Researcher: This site on a nitroreductase from a Clostridiaceae bacterium mixes arginine-rich loops with nonpolar patches on helices and strands, so a binder has to accommodate both charge and grease. Ours is a 64-residue minibinder.

The target sequence is: MNETIKTILARRSVRAYKDKPVEADKIDLLLECALAAPTGRNVQPWFFSVVNSRDLLNRISAANKQIMSESADPMAKQAASDPNFDSFRGAPLVIIVSGRRDASMAAADCANAVENMAIAACSLGLGTCYLAGFKPALLAPGGKALLKELQIPEGYDPLYGLAIGYTNEDPGERPARDRTVIAKIN

The starting binder is: NDNPDGYEDPGEWAGNVIYTALLIKRYIAEHGTTDEEEIFAALYAISGVSEKTFRRVYRKVMAQ

Co-folded model of the target and the binder:
Amino acid sequence: MNETIKTILARRSVRAYKDKPVEADKIDLLLECALAAPTGRNVQPWFFSVVNSRDLLNRISAANKQIMSESADPMAKQAASDPNFDSFRGAPLVIIVSGRRDASMAAADCANAVENMAIAACSLGLGTCYLAGFKPALLAPGGKALLKELQIPEGYDPLYGLAIGYTNEDPGERPARDRTVIAKIN
Amino acid sequence: NDNPDGYEDPGEWAGNVIYTALLIKRYIAEHGTTDEEEIFAALYAISGVSEKTFRRVYRKVMAQ
Repeated sequence: MNETIKTILARRSVRAYKDKPVEADKIDLLLECALAAPTGRNVQPWFFSVVNSRDLLNRISAANKQIMSESADPMAKQAASDPNFDSFRGAPLVIIVSGRRDASMAAADCANAVENMAIAACSLGLGTCYLAGFKPALLAPGGKALLKELQIPEGYDPLYGLAIGYTNEDPGERPARDRTVIAKIN
Repeated sequence: NDNPDGYEDPGEWAGNVIYTALLIKRYIAEHGTTDEEEIFAALYAISGVSEKTFRRVYRKVMAQ
């Protein structure tokens, strides 16, 4: 089994990270891998906010926690009641990927870029976690200031985030996969 | 976030539900329509929730 396949099969969602920062050359490699993902008609309907700032991450998470605490949804209130609530899992680095609103393939194209980064990060000795739950803070009232700090252009919406850092947990064995969804046609 | 390794995270799920409601409200305000199928077609792919959840959230928004 070659190193590419080993890396794809080894990738796990990591939700606890060391404080150690991610090195700039590794960040650059992750971004090169993201930009290498295919896009529909080469539209490249993405924007990458590379967030090394724990202050900014904490402010987005706090705004999101507040929104959840005020929600009528019991699951949101329960999540917000956790004293360890952090939309970004304590990661030292988060890359937020935003999609162009009028591009029909933006969600798929951005998802491909995020997965490229997750696999590349794994090959570089980094853990990751694919995120979306932070987004209410960016769309709710007051979110325009946060979008400005993230430098997200007009006409783009945040779609996904990737928490990135040196792993501080053992995620354990991969859950079993349902193979009944595979039909081989001859 | 769908938790690609299968572990359910209530904060991620709740975030997607709240985000979906905000997307629907913004779409209605910007386009002046409440057509469920138009809104679903425009927003479902970026919502991060199941079709069942999306339509439940839509109905809750319309009931406000």

Modeller: All structures and binding effects here are computed, and none is measured. Initially, the binder's first helix lies along the target's Met75, Pro136 and Leu139, and its N-terminal loop reaches the target's Arg15 and Arg89. Each trial mutates the best binder so far, called the template.

Researcher: What does Pro4 to Asp do in the N-terminal loop?

Modeller: Predicted affinity is lower, so the template stays. Proline has no steady partner, whereas aspartate forms a salt bridge and a hydrogen bond with the target's Arg15. However, the binder repositions: Pro10 leaves the target's Met75, and Glu12 loses its bond to the backbone of the target's Ala132. Those losses may outweigh the new charge pair.

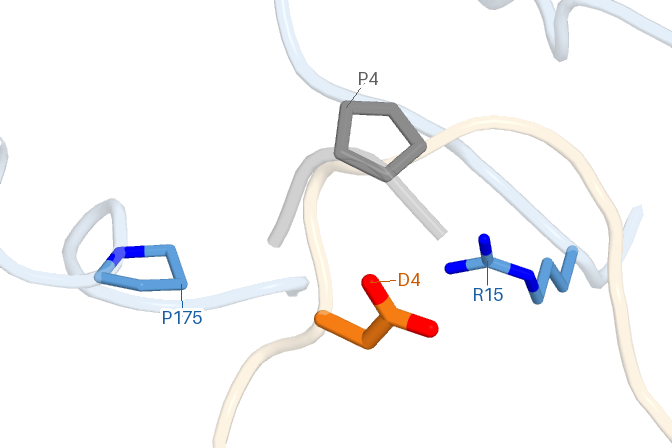
Pro4 to Asp near the target's Arg15 and Pro175, with the old side chain gray, the new one orange and target residues blue. These views use one predicted model apiece and draw its polar contacts as dashes; the text follows the consensus of the predictions, so the two can differ.

Researcher: What about Asp5 to Asn with Val17 to Ile?

Modeller: The modelled interaction gets stronger, and this becomes the template. Loop position 5 has no lasting target contact before or after, and helix position 17 only grazes the target's Asp73 either way. The contacts don't explain the gain, and neither mutation can take the credit alone.

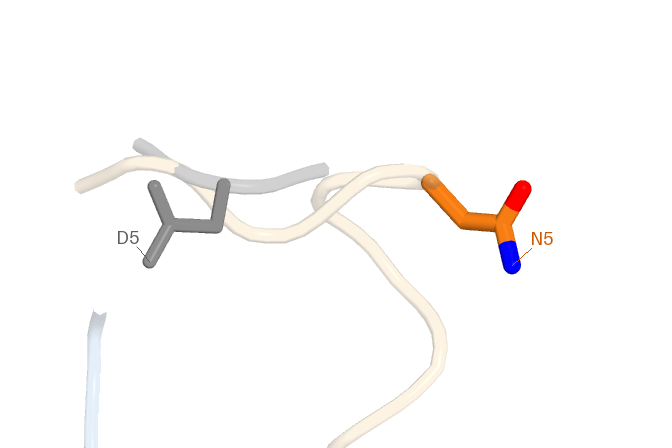
Asp5 to Asn, with no target residue close enough to draw.

Researcher: And Pro10 to Glu with Tyr19 to Asp, both in the first helix?

Modeller: The predicted effect is strongly negative, so neither is kept. Pro10 rests on the target's Met75, while Tyr19 covers the target's Lys135, Pro136 and Leu139 and hydrogen-bonds to its Pro158 backbone. The mutant cannot be placed reliably. Carboxylates are costly to bury, which plausibly makes them poor substitutes on these largely nonpolar surfaces.

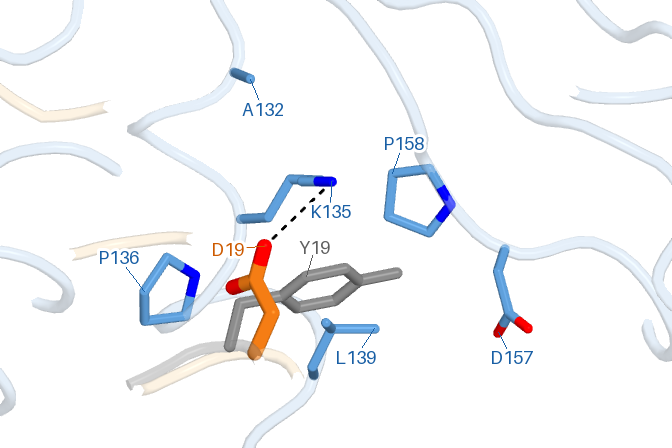
Tyr19 to Asp, with the target's Lys135, Pro136, Leu139 and Pro158.

Researcher: How does Gly15 to Trp fare in that helix?

Modeller: Predicted affinity is lower, and glycine stays. It lightly brushes the target's Met68, Gly133 and Pro136. Tryptophan presses against the target's Ala132, Gly133 and Lys135, but the binder's Glu12 loses its contacts with the target's Leu131 and Ala132 and pairs with its Arg89. The added side chain seems to disturb how the helix sits.

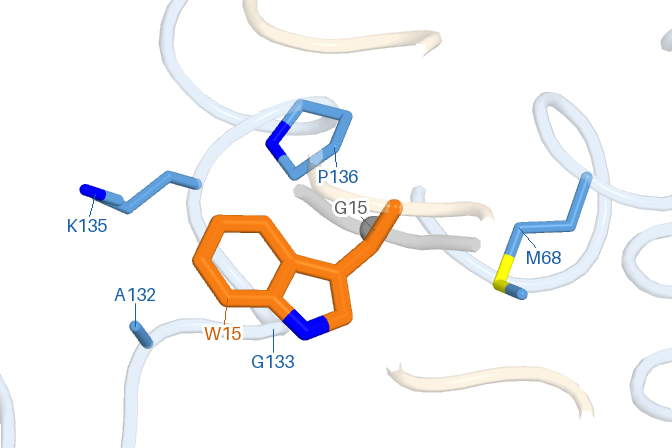
Gly15 to Trp among the target's Met68, Ala132, Gly133, Lys135 and Pro136.

Researcher: What follows from Pro10 to Ser with Gly11 to Trp?

Modeller: The modelled interaction gets much weaker, and both are dropped. The binder settles differently, with position 10 trading the target's Met75 for hydrogen bonds to its Ser13 and Arg15. Tryptophan reaches the target's Tyr130 and Tyr160, whereas glycine skims its Met68, Ala79 and Gly133. The binder's Asp2 also gives up salt bridges to the target's Arg11 and Arg12, which pass to the binder's Asp9. The new contacts apparently cannot repay the rearrangement.

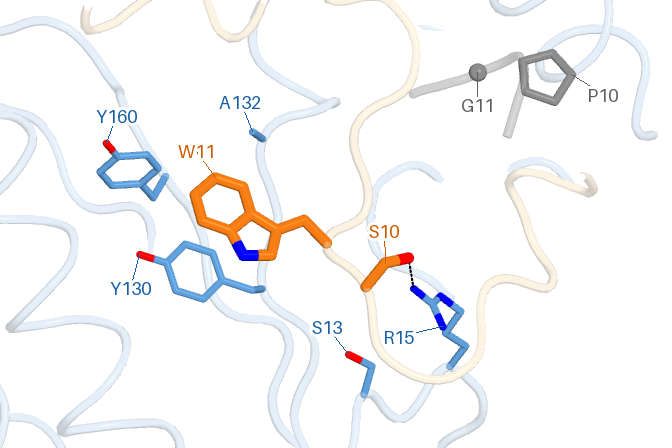
Pro10 to Ser and Gly11 to Trp, with the target's Ser13, Arg15, Tyr130 and Tyr160.

Researcher: Further along the helix, what about Leu22 to Val with Leu23 to Ile?

Modeller: Predicted affinity is far lower, so the leucines remain. Leu22 spans the target's Pro136, Leu139 and Ala140, but valine reaches only Leu139. Position 23 goes from resting on that same leucine to hardly meeting it, and the binder's Tyr19 loses contacts too. Both replacements branch close to the backbone, which suggests that reach and shape matter here as well as hydrophobicity.

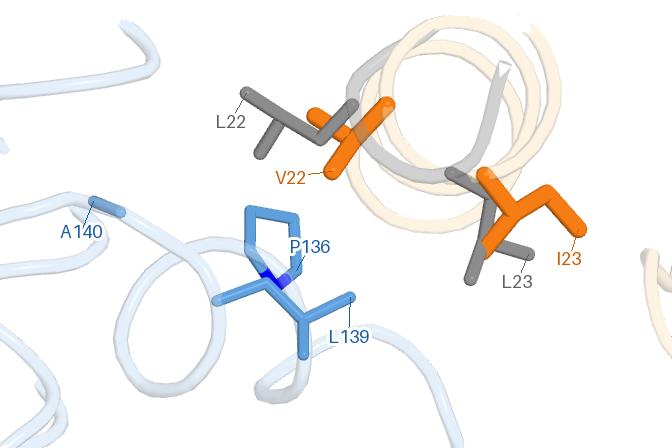
Leu22 to Val and Leu23 to Ile beside the target's Pro136, Leu139 and Ala140.

Researcher: What happens with Asn3 to Asp and Trp13 to Ile?

Modeller: The predicted effect is positive, and both enter the template. In the loop, Asn3 only grazes the target's Arg15, while aspartate forms a salt bridge with it. The binder's Asp2 also gains a hydrogen bond to the target's Arg12. On the helix, isoleucine keeps tryptophan's contact with the target's Met75. The charge pair is a plausible cause, though the mutations are not separated.

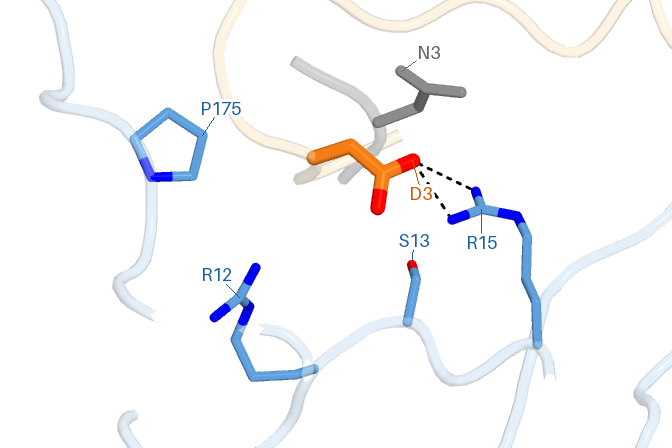
Asn3 to Asp near the target's Arg12, Ser13 and Arg15.

Researcher: How about Glu12 to Asp with Leu23 to Met?

Modeller: The modelled interaction becomes much weaker, and the template stands. Glu12 lies against the target's Leu131 and Ala132 and hydrogen-bonds to the backbone of its Ala132 and Gly133. Aspartate, one carbon shorter, pairs with the target's Arg89 instead, and the binder's Asp3 loses its salt bridge. Methionine still meets the target's Leu139, so I suspect position 12, where charge alone may not suffice.

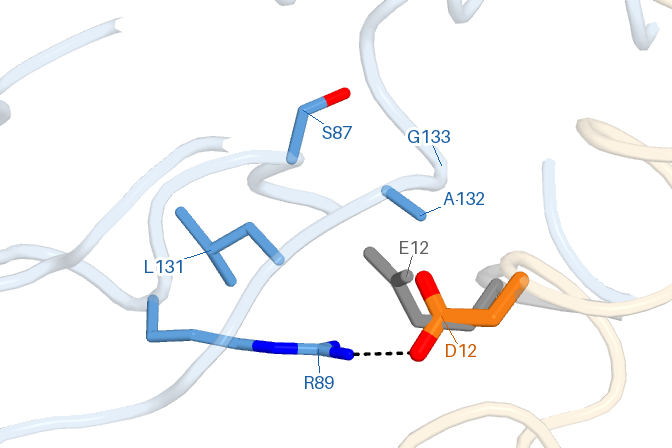
Glu12 to Asp, with the target's Arg89, Leu131, Ala132 and Gly133.

Researcher: And Asp3 to Tyr with Glu12 to Gln?

Modeller: Predicted affinity is much lower, so both are discarded. Tyrosine cannot form the salt bridge with the target's Arg15. Glutamine preserves the backbone hydrogen bonds and the contact with the target's Leu131, but no longer nestles against its Ala132. The binder's Ile46 also leaves the target's Leu159. Each mutation removes a negative charge, and either could be responsible.

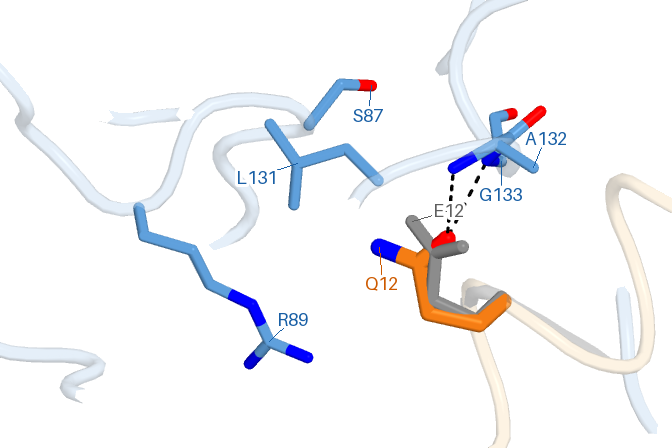
Glu12 to Gln beside the target's Leu131, Ala132 and Gly133.

Researcher: What does Pro4 to Asp do on the current template?

Modeller: Predicted affinity is essentially unchanged, and proline is retained. Here proline sits at the fringe of the target's Arg12 and Pro175. Aspartate forms salt bridges with the target's Arg11, Arg12 and Arg174 and bonds to its Ser13, but the binder's Asp2 loses contacts with Arg12 and Ser13. The aspartates seem to compete for the same partners. Given the earlier result, this mutation's effect appears to depend on the surrounding sequence.

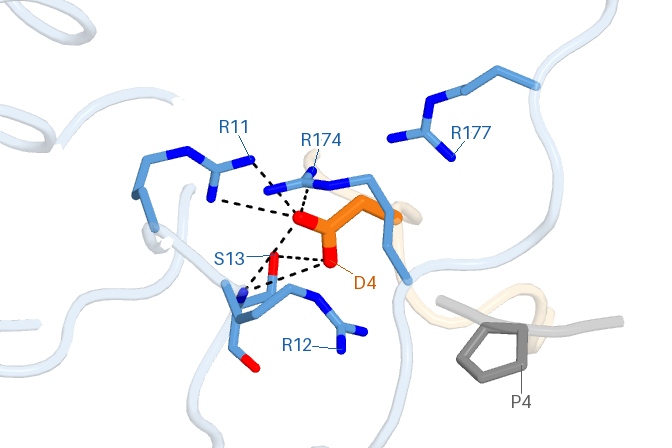
Pro4 to Asp, with the target's Arg11, Arg12, Ser13 and Arg174.

Researcher: What about Asp9 to Ser with Glu12 to Lys?

Modeller: The predicted effect is sharply negative, and neither carries forward. Loop residue Asp9 has a salt bridge with the target's Arg89, which serine cannot make. Lysine keeps none of glutamate's contacts, and the binder's Asp3 and Ile13 lose their partners as well. A positive side chain probably suits neither the backbone groups that bond to glutamate nor the nearby arginine.

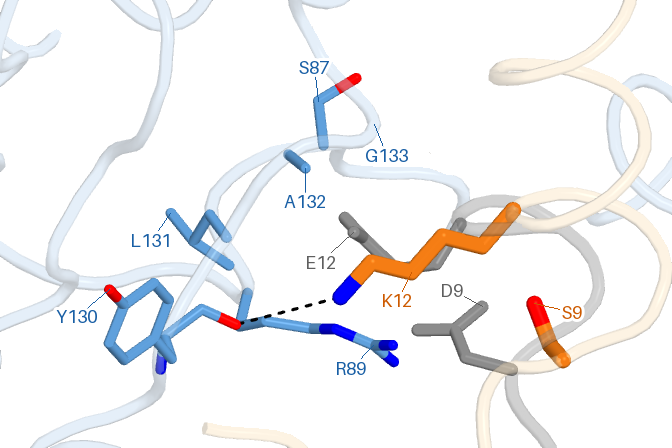
Asp9 to Ser and Glu12 to Lys near the target's Arg89, Leu131, Ala132 and Gly133.

Researcher: How do Ile13 to Asn and Leu23 to Met fare together?

Modeller: The modelled interaction is far weaker, leaving the template as it is. Polar asparagine loses isoleucine's contact with the target's Met75, and methionine now only skims the target's Leu139. The binder's Asp2 also loses its bonds to the target's Ser13. Thinner nonpolar contact at two points on the helix is a likely explanation.

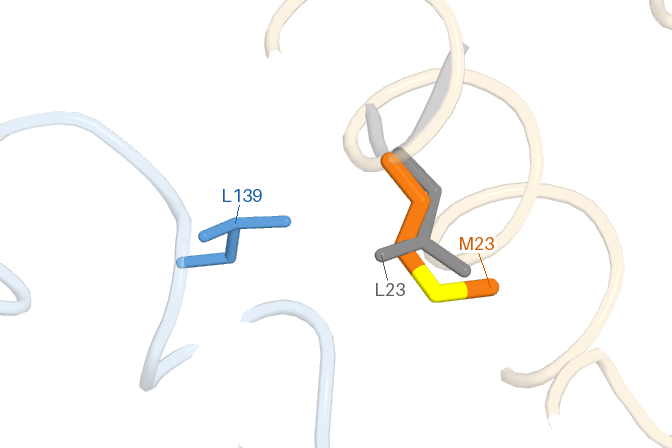
Leu23 to Met beside the target's Leu139.

Researcher: And Glu12 to Lys with Tyr19 to Pro?

Modeller: Predicted affinity is far lower, so neither is adopted. No dependable placement emerges, so the new contacts are unknown. The pair removes the glutamate that bonds to the target's backbone and the ring that covers its Lys135, Pro136 and Leu139. Proline may also distort the helix, since it cannot donate a backbone hydrogen bond.

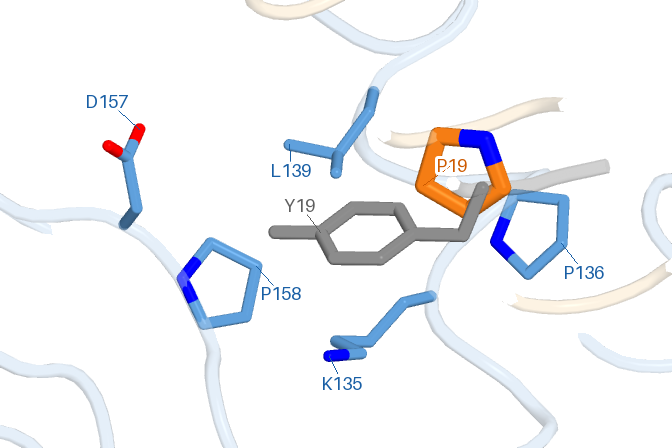
Tyr19 to Pro, with the target's Lys135, Pro136 and Leu139.

Researcher: What does Gly15 to Val do?

Modeller: Its predicted effect is strongly negative, and glycine stays. Valine presses on the target's Met68, Gly133 and Pro136, which glycine merely brushes, while the binder's Asp2 loses its hold on the target's Arg12. Together with tryptophan, this suggests that the helix passes too close to welcome a side chain. Size alone doesn't explain why valine fares worse.

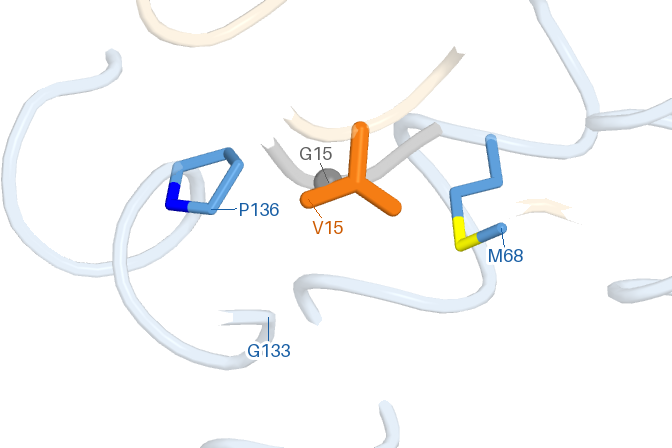
Gly15 to Val among the target's Met68, Gly133 and Pro136.

Researcher: What about Asp2 to Gln with Leu22 to Asp?

Modeller: The modelled interaction gets much weaker, and both are rejected. Asp2, in the loop, forms salt bridges with the target's Arg11, Arg12 and Arg174 and hydrogen bonds with its Ser13. Neutral glutamine keeps none of these. Aspartate at 22 abandons the nonpolar patch around the target's Leu139, and the binder moves. Either loss could account for the result.

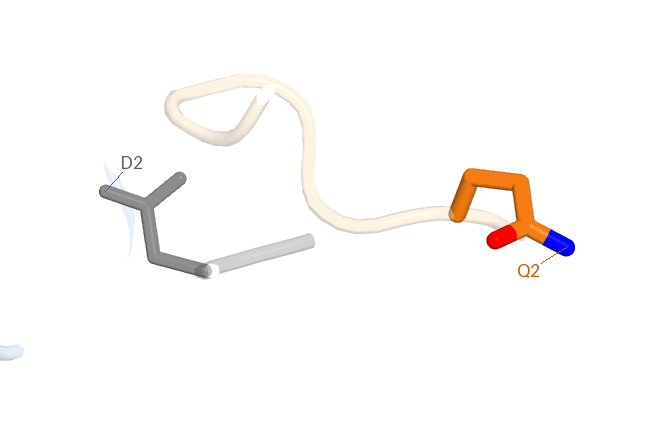
Asp2 to Gln, with no target residue near enough to show.

Researcher: How does Arg26 to Tyr fare, further down the first helix?

Modeller: Predicted affinity is much lower, so arginine remains. It lies on the target's Leu139 and forms a salt bridge with its Asp157, despite the like charge of the target's Arg101 nearby. Tyrosine still meets Leu139 and bonds to its backbone, but loses the salt bridge. That pairing appears to be worth more than relief from the repulsion.

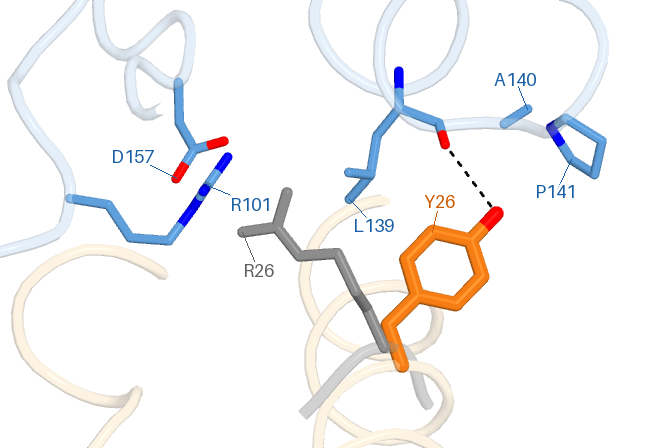
Arg26 to Tyr, with the target's Arg101, Leu139 and Asp157.

Researcher: And Asp2 to Glu with Ile17 to Val?

Modeller: The predicted effect is negative, and neither is kept. Glutamate preserves the charge but makes none of aspartate's steady contacts with the target's arginines and Ser13, suggesting that length matters. Position 17 stays marginal to the target's Asp73, but valine undoes part of an earlier favorable pair and may contribute.

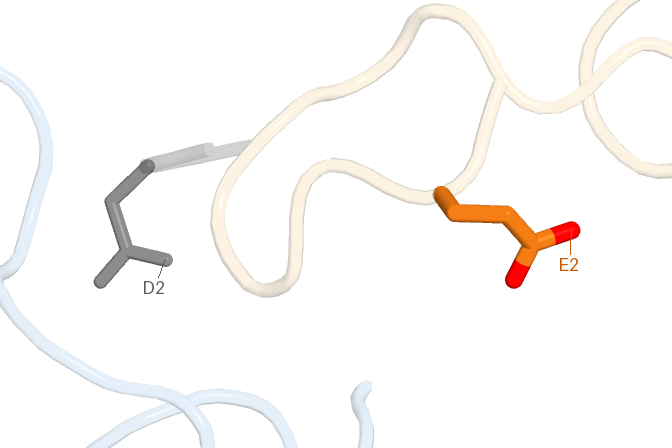
Asp2 to Glu, with no target residue close enough to draw.

Researcher: What does Tyr19 to Trp do?

Modeller: Predicted affinity is higher, and this becomes the template. Tryptophan keeps tyrosine's contacts with the target's Lys135, Pro136 and Leu139 and extends to its Asp157 and Pro158. The binder's Asp9 also settles against the target's Arg89. The larger ring probably covers this surface more fully.

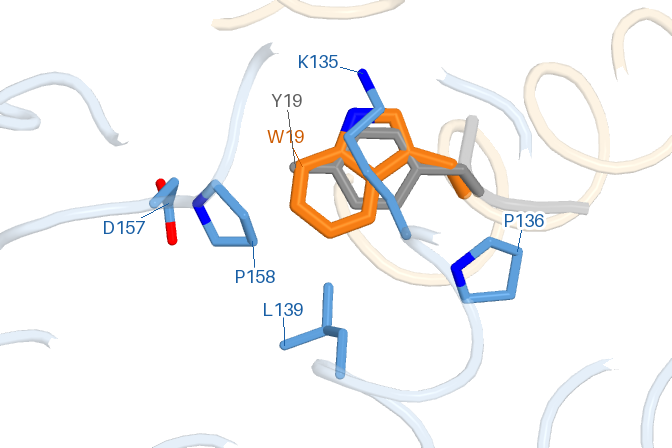
Tyr19 to Trp against the target's Lys135, Pro136, Leu139, Asp157 and Pro158.

Researcher: Which design is best overall?

Modeller: That last one, with a confidently modelled interface and far higher predicted affinity than the start. It carries Asn3 to Asp, Asp5 to Asn, Trp13 to Ile, Val17 to Ile and Tyr19 to Trp.

Its sequence is: NDDPNGYEDPGEIAGNIIWTALLIKRYIAEHGTTDEEEIFAALYAISGVSEKTFRRVYRKVMAQ

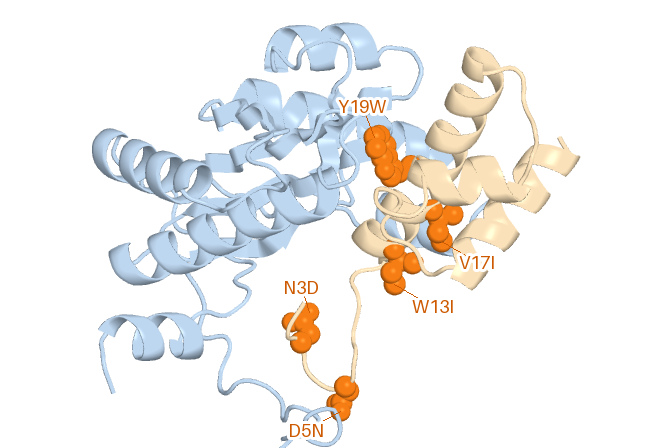
The final complex, with the target pale blue, the binder pale orange and side chains that differ from the start as orange spheres.

Researcher: What does this target want from a binder?

Modeller: The predictions favor aspartates at binder positions 2, 3 and 9 facing the target's arginines, and glutamate at 12 reaching the backbone of its Ala132 and Gly133. They favor nonpolar residues at 10 and 13 against the target's Met75, a large aromatic at 19, leucines at 22 and 23 over its Leu139, and arginine at 26 for its Asp157. Single mutations support the choices at 19 and 26, while the rest depend on paired changes.

They disfavor bulk in place of the binder's Gly15, polar residues on the nonpolar patches, and changes to the length or charge of its Asp2 and Glu12. An added contact is not expected to help when it displaces those already there.